Scientist: The target is a type II toxin-antitoxin system HicA family toxin from Alphaproteobacteria: MISRRRMSAWCNRTHFMLAFFASNSHLAPMNSKHRKTLAAVFTDPVSGTIEWAAVESLLLAVGARLIEGSGSRVRLEKDGEVATFHGPHPAKEAKRYQVRDARDFLERIGVRP

The starting antibody Fv, numbered sequentially along each chain, is: VH: EVKLLESGPGLVQPSQTLSLTCTVSGFSMSNYGFSWVRQPPGKGLEWIAAINTNGQTLYNSALKSRLSINRDTSKSQVFLKMNSLQTEDTAIYFCTRVSGTGFLLYWGPGTMVTVSS VL: DIQMTQSPPSLSASLGDKVTITCQASQDISKNLAWYQQKPGKAPRQLIRYVTYLLLGTPSRFSGSGSGRDFSFSISNVASEDIASYYCLQLYNYYTFGAGTKLEIK

Here is the predicted structure of the unmutated complex.
């Protein structure tokens, strides 16, 4: 029932092949904290209260790997997609545009709540 | 390191059945779909078949009646079967890993299949 | 079934040229289009997905544009390593490759 509803809503709009190849494989390595972070990243209006460490942990848990960059620049890659983030310090919280960038990256790699 | 390696009979006769194997390593096979793409010598790419993580399949409509794609996670293998071979089926056959968004990103080196009497 | 019409079938360019390859879909495929490079004797390599997004390792002189039915792929400042065949791929519904474009350097 749930998989039929998810497939029909998404598939009919833009992406039959996305729905066909979509997988819950990203859910298996995630703990409850990662799942809460994922839901928060996809919340509108875009949150300003999510800790950057939680966003980074989520991206690694869904299979992104850290690739080389400058000390102030963090780059993550999965399946040929790249996301780049610039030093969120000294603040603990990811800036709203960084949360949008993380959401966009997650969508490009097929990860949704 | 993600690896895909196709293996097959090389030379087959018309009317016989082609059986190809793609052996994969460096990732969890249960997390990905797979596809087969062929290329006749000197010609373009032609998509053949795909299989998702749930074992559901898609086939090129022109070839569907002759095709079967299967997977065996315990062996780290994907299979293609094509019945009633003709000389026009002569091609390099590629195995690809399909991303969660449907892109054909990782490819094996391909295996040549020649259909000739 | 969705047909993809790719042109030209072949191109000859000088080093430093800008070249453009086109694909037209038989129906609206939105932005569900990728571009592949295949060097002689090698497997295809994906360069661009979703019309405009360069994959990791794709040089910035490669670009894509279009939407709906009409799509373009360009290489600015063509280099000798760009000798290859190029293919569009639609993935709106099933998969269809364009017929390919062979790029040669004169």
């Amino acid at each position: 029932m749930i998989s039929r509803r998810r497939m029909s809503a998404w598939c009919n709009r833009t992406h039959f092949m996305l729905a066909f190849f979509a997988s819950n494989s990203h859910l298996a390595p995630m703990n409850s904290k990662h799942r809460k972070t994922l839901a928060a990243v996809f919340t509108d209006p875009v949150s300003g209260t999510i800790e950057w460490a939680a966003v980074e942990s989520l991206l690694l848990a869904v299979g992104a790997r850290l690739i080389e960059g400058s000390g102030s620049r963090v780059r993550l890659e999965k399946d040929g997609e790249v996301a780049t983030f610039h030093g969120p310090h000294p603040a603990k919280e990811a800036k709203r545009y960084q949360v949008r960038d993380a959401r966009d990256f997650l969508e490009r790699i097929g990860v949704r709540p | 390191e993600v690896k895909l390696l196709e293996s097959g009979p090389g030379l087959v006769q018309p009317s016989q059945t082609l059986s190809l194997t793609c052996t994969v390593s460096g990732f969890s096979m249960s997390n990905y779909g797979f596809s087969w793409v062929r290329q006749p010598p000197g010609k373009g790419l032609e998509w053949i078949a795909a299989i998702n993580t749930n074992g559901q399949t898609l086939y090129n409509s022109a070839l569907k009646s002759r095709l079967s794609i299967n997977r065996d996670t315990s062996k780290s293998q994907v299979f293609l079967k094509m019945n009633s071979l003709q000389t026009e089926d002569t091609a390099i056959y590629f195995c690809t890993r399909v991303s969660g968004t449907g892109f054909l990103l990782y490819w094996g080196p391909g295996t040549m299949v020649t259909v000739s009497s | 079934d969705i047909q993809m019409t790719q042109s030209p079938p072949s191109l000859s360019a000088s080093l430093g040229d800008k070249v453009t390859i086109t694909c037209q879909a038989s129906q609206d495929i939105s932005k569900n289009l990728a571009w592949y490079q295949q060097k002689p004797g090698k497997a295809p390599r994906q360069l661009i997905r979703y019309v405009t997004y360069l994959l990791l390792g794709t040089p910035s002189r490669f670009s894509g544009s279009g939407s709906g039915r009409d799509f373009s792929f360009s290489i600015s400042n063509v280099a000798s390593e760009d000798i290859a065949s190029y293919y569009c791929l639609q993935l709106y519904n099933y998969y269809t490759f364009g017929a390919g474009t062979k790029l040669e350097i004169k």

Colleague: All structures and effects here are computed, and none has experimental confirmation.

Scientist: The first mutant combines heavy T101I, light R49G and light Y94D. Heavy T101 rests against target L18 and I109, light R49 bonds to target D79's backbone and salt-bridges E81, and light Y94 meets target F16. Does binding improve or worsen?

Colleague: It is predicted to worsen, with no reliable placement on the target. Losing the salt bridge or putting charge beside a phenylalanine could hurt, but the changes can't be separated.

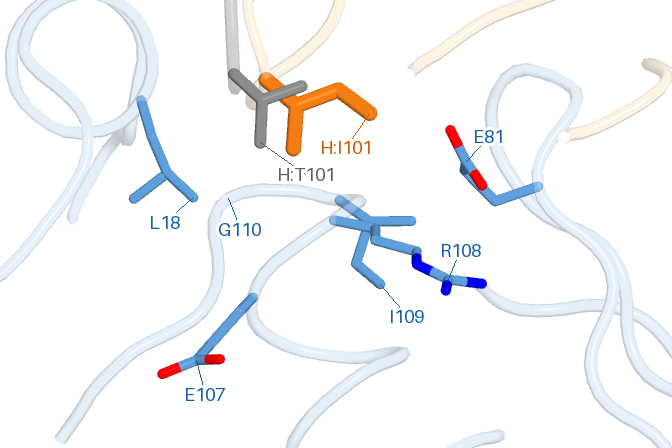
Heavy T101I near target L18 and I109, with the old side chain gray, the new orange and the target blue. Here and below, any dashes link polar atoms that lie close in one sampled model; the text follows the consensus of the predictions, so the two can differ.

Scientist: Does heavy T101I with heavy Y32A and G33R lose affinity? Heavy Y32, in CDR-H1, grazes target K78 and D79, and heavy G33 grazes target F21.

Colleague: Yes, predicted affinity falls, and the pose is uncertain. Arginine may not fit where glycine sat, though T101I is common to both mutants.

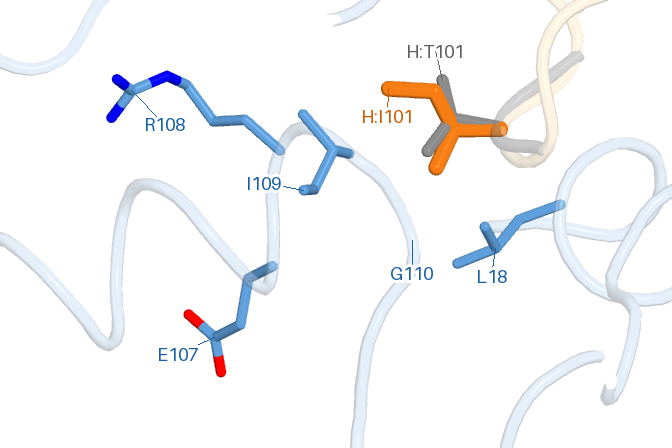
Heavy T101I overlaid on the template's pose, near target L18 and I109.

Scientist: Heavy N52Y, heavy G102S and light L56P: good idea or bad? Heavy N52 bonds to target F20's backbone and touches F21, which heavy G102 skims. Light L56 contacts target I67, E77 and V82 and pairs backbones with G80.

Colleague: Predicted binding drops sharply, leaving no dependable pose. Proline lacks the backbone NH that such pairing can use, but either heavy change could also be responsible.

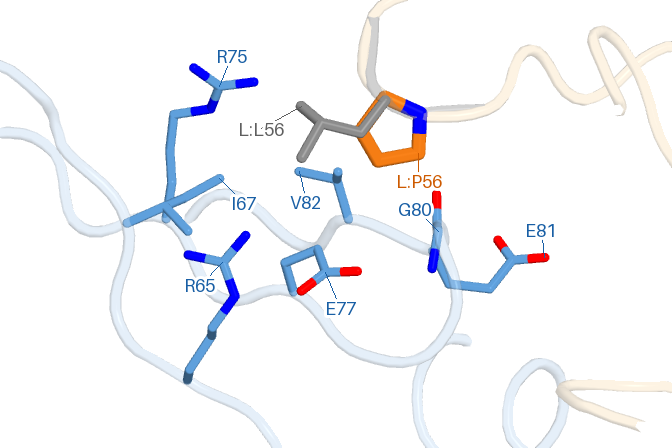
Light L56P overlaid on the template's pose, near target I67, G80 and V82.

Scientist: Heavy L105, in CDR-H3, leans on target D79. Is L105H tolerated?

Colleague: Yes, with expected affinity about unchanged. Histidine touches target D79 and G80, apparently an even trade, so the template keeps leucine.

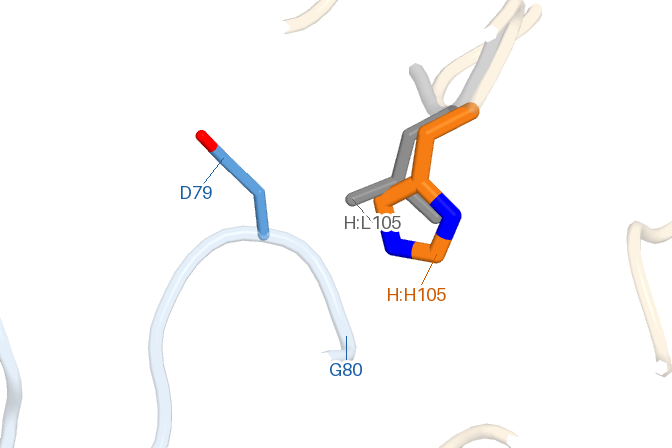
Heavy L105H beside target D79 and G80.

Scientist: Which way does affinity move with heavy G102D, light N32D and light R49Y? The glycine borders target F21, the asparagine hydrogen-bonds to target H15, and the arginine holds target D79 and E81.

Colleague: Far downward in the prediction, without a trustworthy pose. Adding acids while removing a positive charge plausibly suits that acidic loop poorly, though no single change can be blamed.

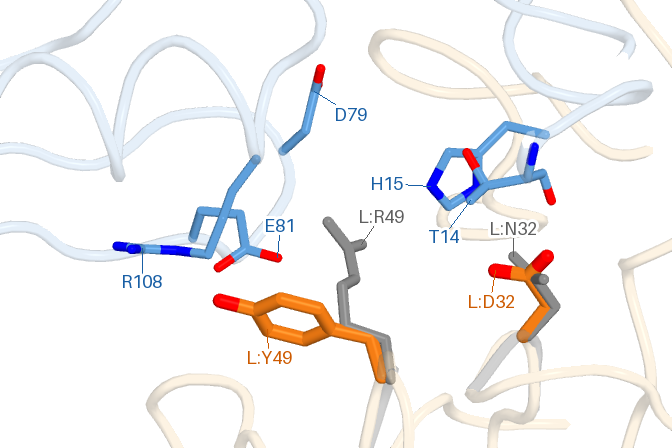
Light R49Y and N32D overlaid on the template's pose, near target H15, D79 and E81.

Scientist: Heavy N31 in CDR-H1 touches target S25. Does N31S help or hurt?

Colleague: Neither; modelled binding looks neutral. Serine makes no lasting contact, suggesting that this one matters little. Asparagine stays.

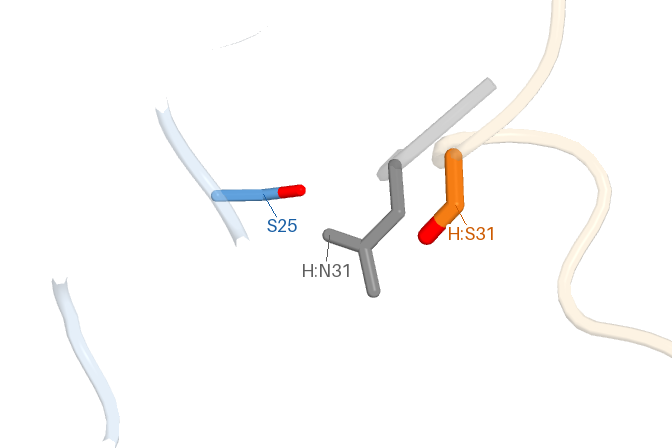
Heavy N31S beside target S25.

Scientist: Light Y95 in CDR-L3 lies against target M17 and F21. Does Y95L cost affinity?

Colleague: Yes, the prediction is weaker binding. Leucine holds neither residue. It is hydrophobic too, but probably lacks the ring's reach and flat face.

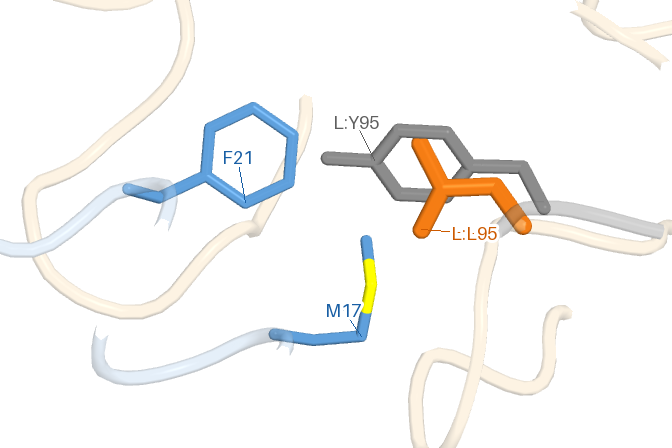
Light Y95L near target M17 and F21.

Scientist: Heavy V98 in CDR-H3 also meets target F21. Is V98Y a good idea?

Colleague: Predicted affinity rises, making this the template. Tyrosine keeps target F21, and its ring probably covers that aromatic surface better. Heavy A50 gains target F20, while heavy N31 and T101 gain backbone hydrogen bonds to target S23 and R13 respectively. Some packing is lost: heavy N52 with target F21, heavy T101 with target L18, and light Y95 with target M17.

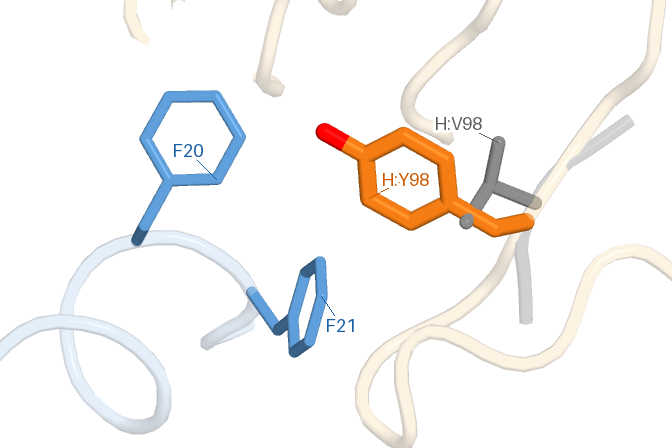
Heavy V98Y beside target F20 and F21.

Scientist: Heavy T57 in CDR-H2 only brushes target F20. Is T57L tolerated?

Colleague: No, computed affinity falls steeply and the pose becomes unreliable. So faint a contact doesn't explain that; perhaps threonine supports the loop's shape.

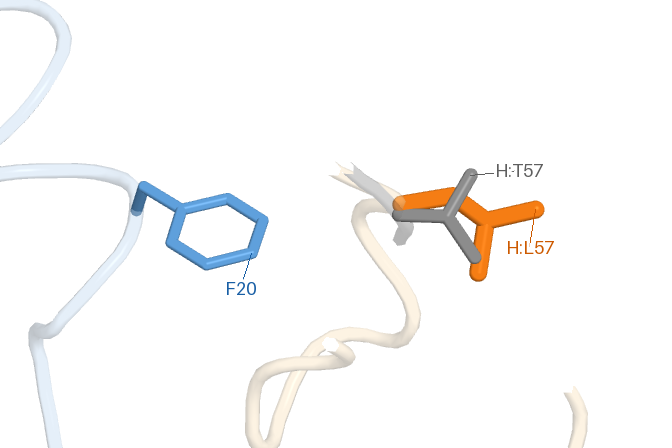
Heavy T57L overlaid on the template's pose, near target F20.

Scientist: Where do heavy T101H, light L55Q and light L91T take affinity? Heavy T101 now bonds to target R13 and touches I109, light L55 covers target G80, and light L91 lies along target R13.

Colleague: Steeply down, by prediction, with no convincing pose. Both leucines turn polar and the threonine gives way to a ring, so lost packing or crowding could contribute.

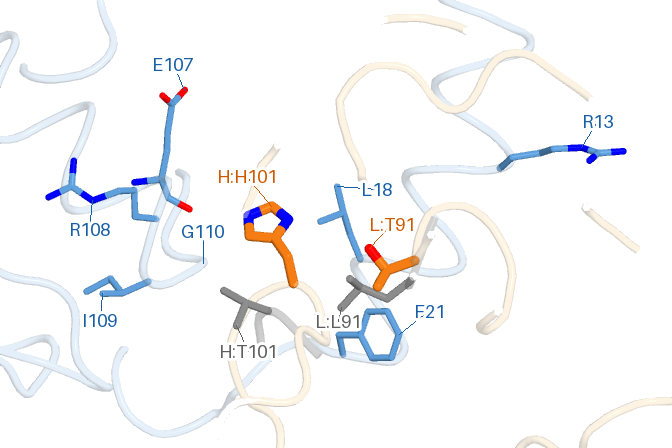
Heavy T101H and light L91T near target R13 and I109.

Scientist: Heavy G100 in CDR-H3 skims target F21, A22 and S23. Does G100A improve or worsen binding?

Colleague: It improves predicted binding and joins the template. Alanine lightly touches target F21, D79, I109 and G110. Heavy Y98 gains target F20, although heavy N31 loses its bond to target S23. The methyl may steady the loop or fill a small gap.

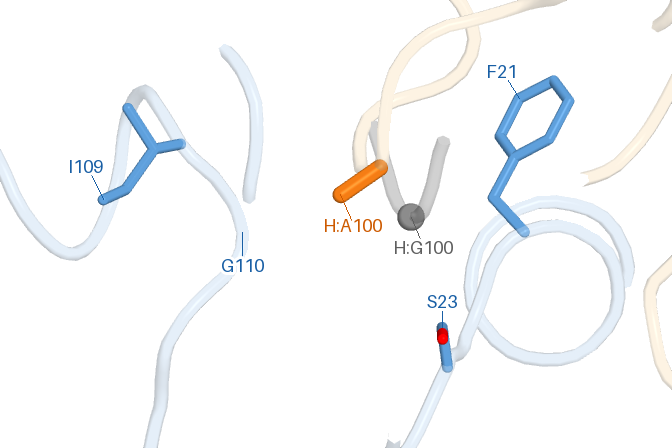
Heavy G100A among target F21, S23, I109 and G110.

Scientist: Nearby, heavy G102 grazes target R13 and F21. Does G102A lose affinity?

Colleague: Yes, the predicted loss is large, and no pose is dependable. This position may have no room for a side chain, or need a backbone shape that favors glycine. Either would fit the earlier mutants carrying serine or aspartate here.

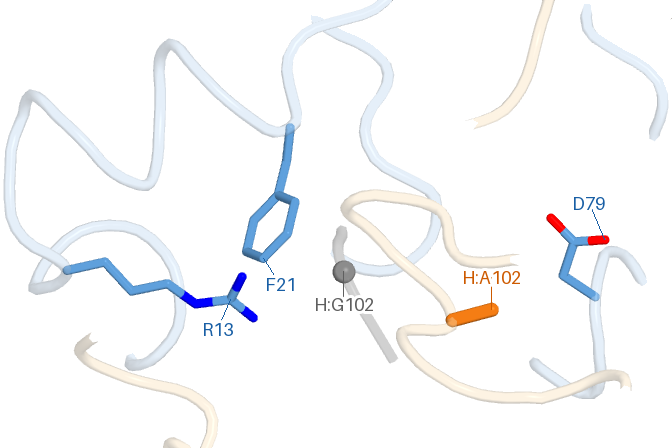
Heavy G102A overlaid on the template's pose, near target R13 and F21.

Scientist: What about heavy S99T, light L56Y and light Y94F: good or bad? Heavy S99 brushes target D79, light L56 still sits at target I67, E77, G80 and V82, and light Y94 now just skims target F16 and M17.

Colleague: Good, as modelled affinity rises, and all three enter the template. Heavy T99 nestles against target D79. Light Y56 keeps the leucine's contacts, including the backbone bond, and adds packing against target G80. Light F94 only grazes target M17. Heavy Y106 gains a hydrogen bond to target D79, and heavy N31 regains target S23. A closer fit around the acidic loop may explain it, but no change is isolated.

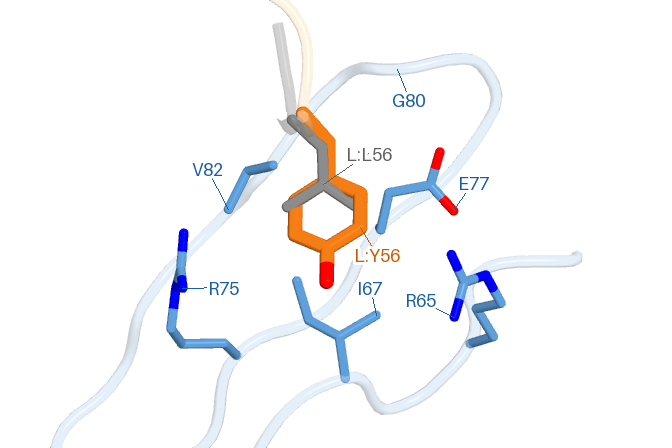
Light L56Y among target I67, E77, G80 and V82.

Scientist: Heavy L105 still leans on target D79. Is L105H tolerated in this template?

Colleague: No, this time predicted affinity drops sharply. Histidine touches target D79 and G80 and bonds to D79's backbone, while heavy A100 and T101 gain packing with target G110 and I109 respectively. But heavy Y106 loses its bond to target D79, heavy N31 its bond to target S23, and heavy Y98 its contact with target F20. The earlier, looser fit may have had room for histidine, whereas here it seems to displace more useful contacts.

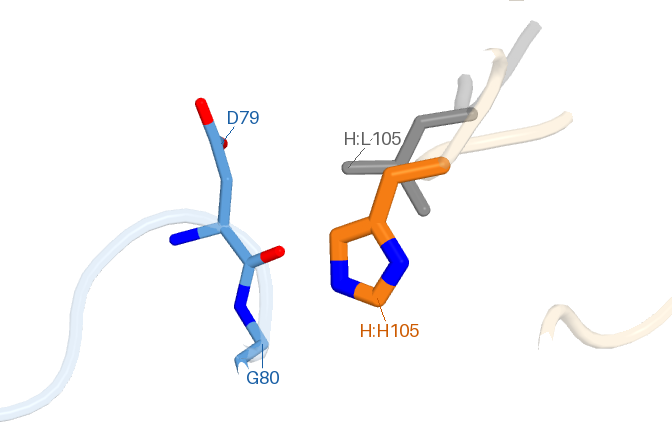
Heavy L105H next to target D79 and G80.

Scientist: Light N32 in CDR-L1 now hydrogen-bonds to target N12's backbone and to R13, which it also lies against. Which way does N32L move affinity?

Colleague: Expected affinity stays about level. Leucine makes no stable contact, and light L91 loses target R13. The contacts don't explain the lack of a penalty, though exposed hydrogen bonds often gain little over bonds to water. The template keeps asparagine.

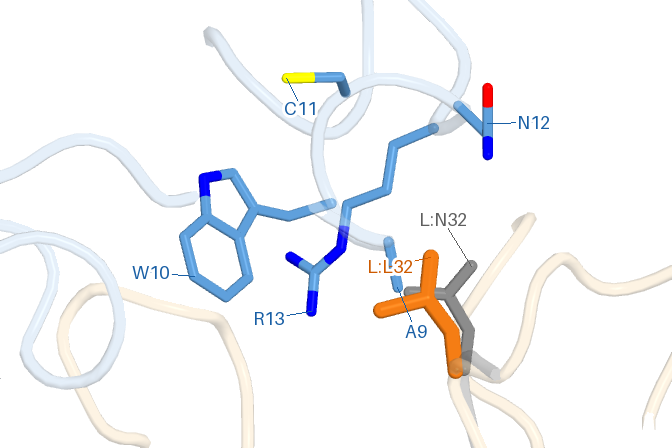
Light N32L near target N12 and R13.

Scientist: Which design is best overall?

Colleague: The template with heavy V98Y, S99T and G100A and light L56Y and Y94F. It is predicted to bind far better than the start, with moderate confidence in the interface: VH: EVKLLESGPGLVQPSQTLSLTCTVSGFSMSNYGFSWVRQPPGKGLEWIAAINTNGQTLYNSALKSRLSINRDTSKSQVFLKMNSLQTEDTAIYFCTRYTATGFLLYWGPGTMVTVSS VL: DIQMTQSPPSLSASLGDKVTITCQASQDISKNLAWYQQKPGKAPRQLIRYVTYLLYGTPSRFSGSGSGRDFSFSISNVASEDIASYYCLQLYNFYTFGAGTKLEIK

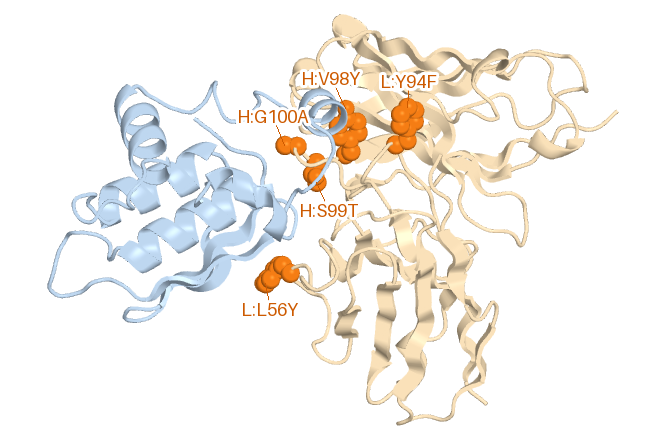
The final complex, with the target pale blue, the binder pale orange and the changed side chains as orange spheres.

Scientist: So what does this target want from a binder?

Colleague: The predictions favor aromatic rings at heavy 98 and light 95 against the target's helical F20 and F21 patch, flanked by heavy A50, N52 and L58. The target's D79 to E81 loop is met by positive charges from heavy R97 and light R49, a hydrogen bond from heavy Y106, and packing from heavy T99 and L105 and light Y56, though these roles are mostly not tested singly. CDR-H3 favors small residues: alanine at heavy 100, glycine at 102 and, less certainly, threonine at 101. Heavy 31 and light 32 look more forgiving.

The predictions argue against leucine at heavy 57 or light 95, any side chain at heavy 102, and histidine at heavy 105 once its surroundings have changed. A change that is neutral in one template can be costly in another.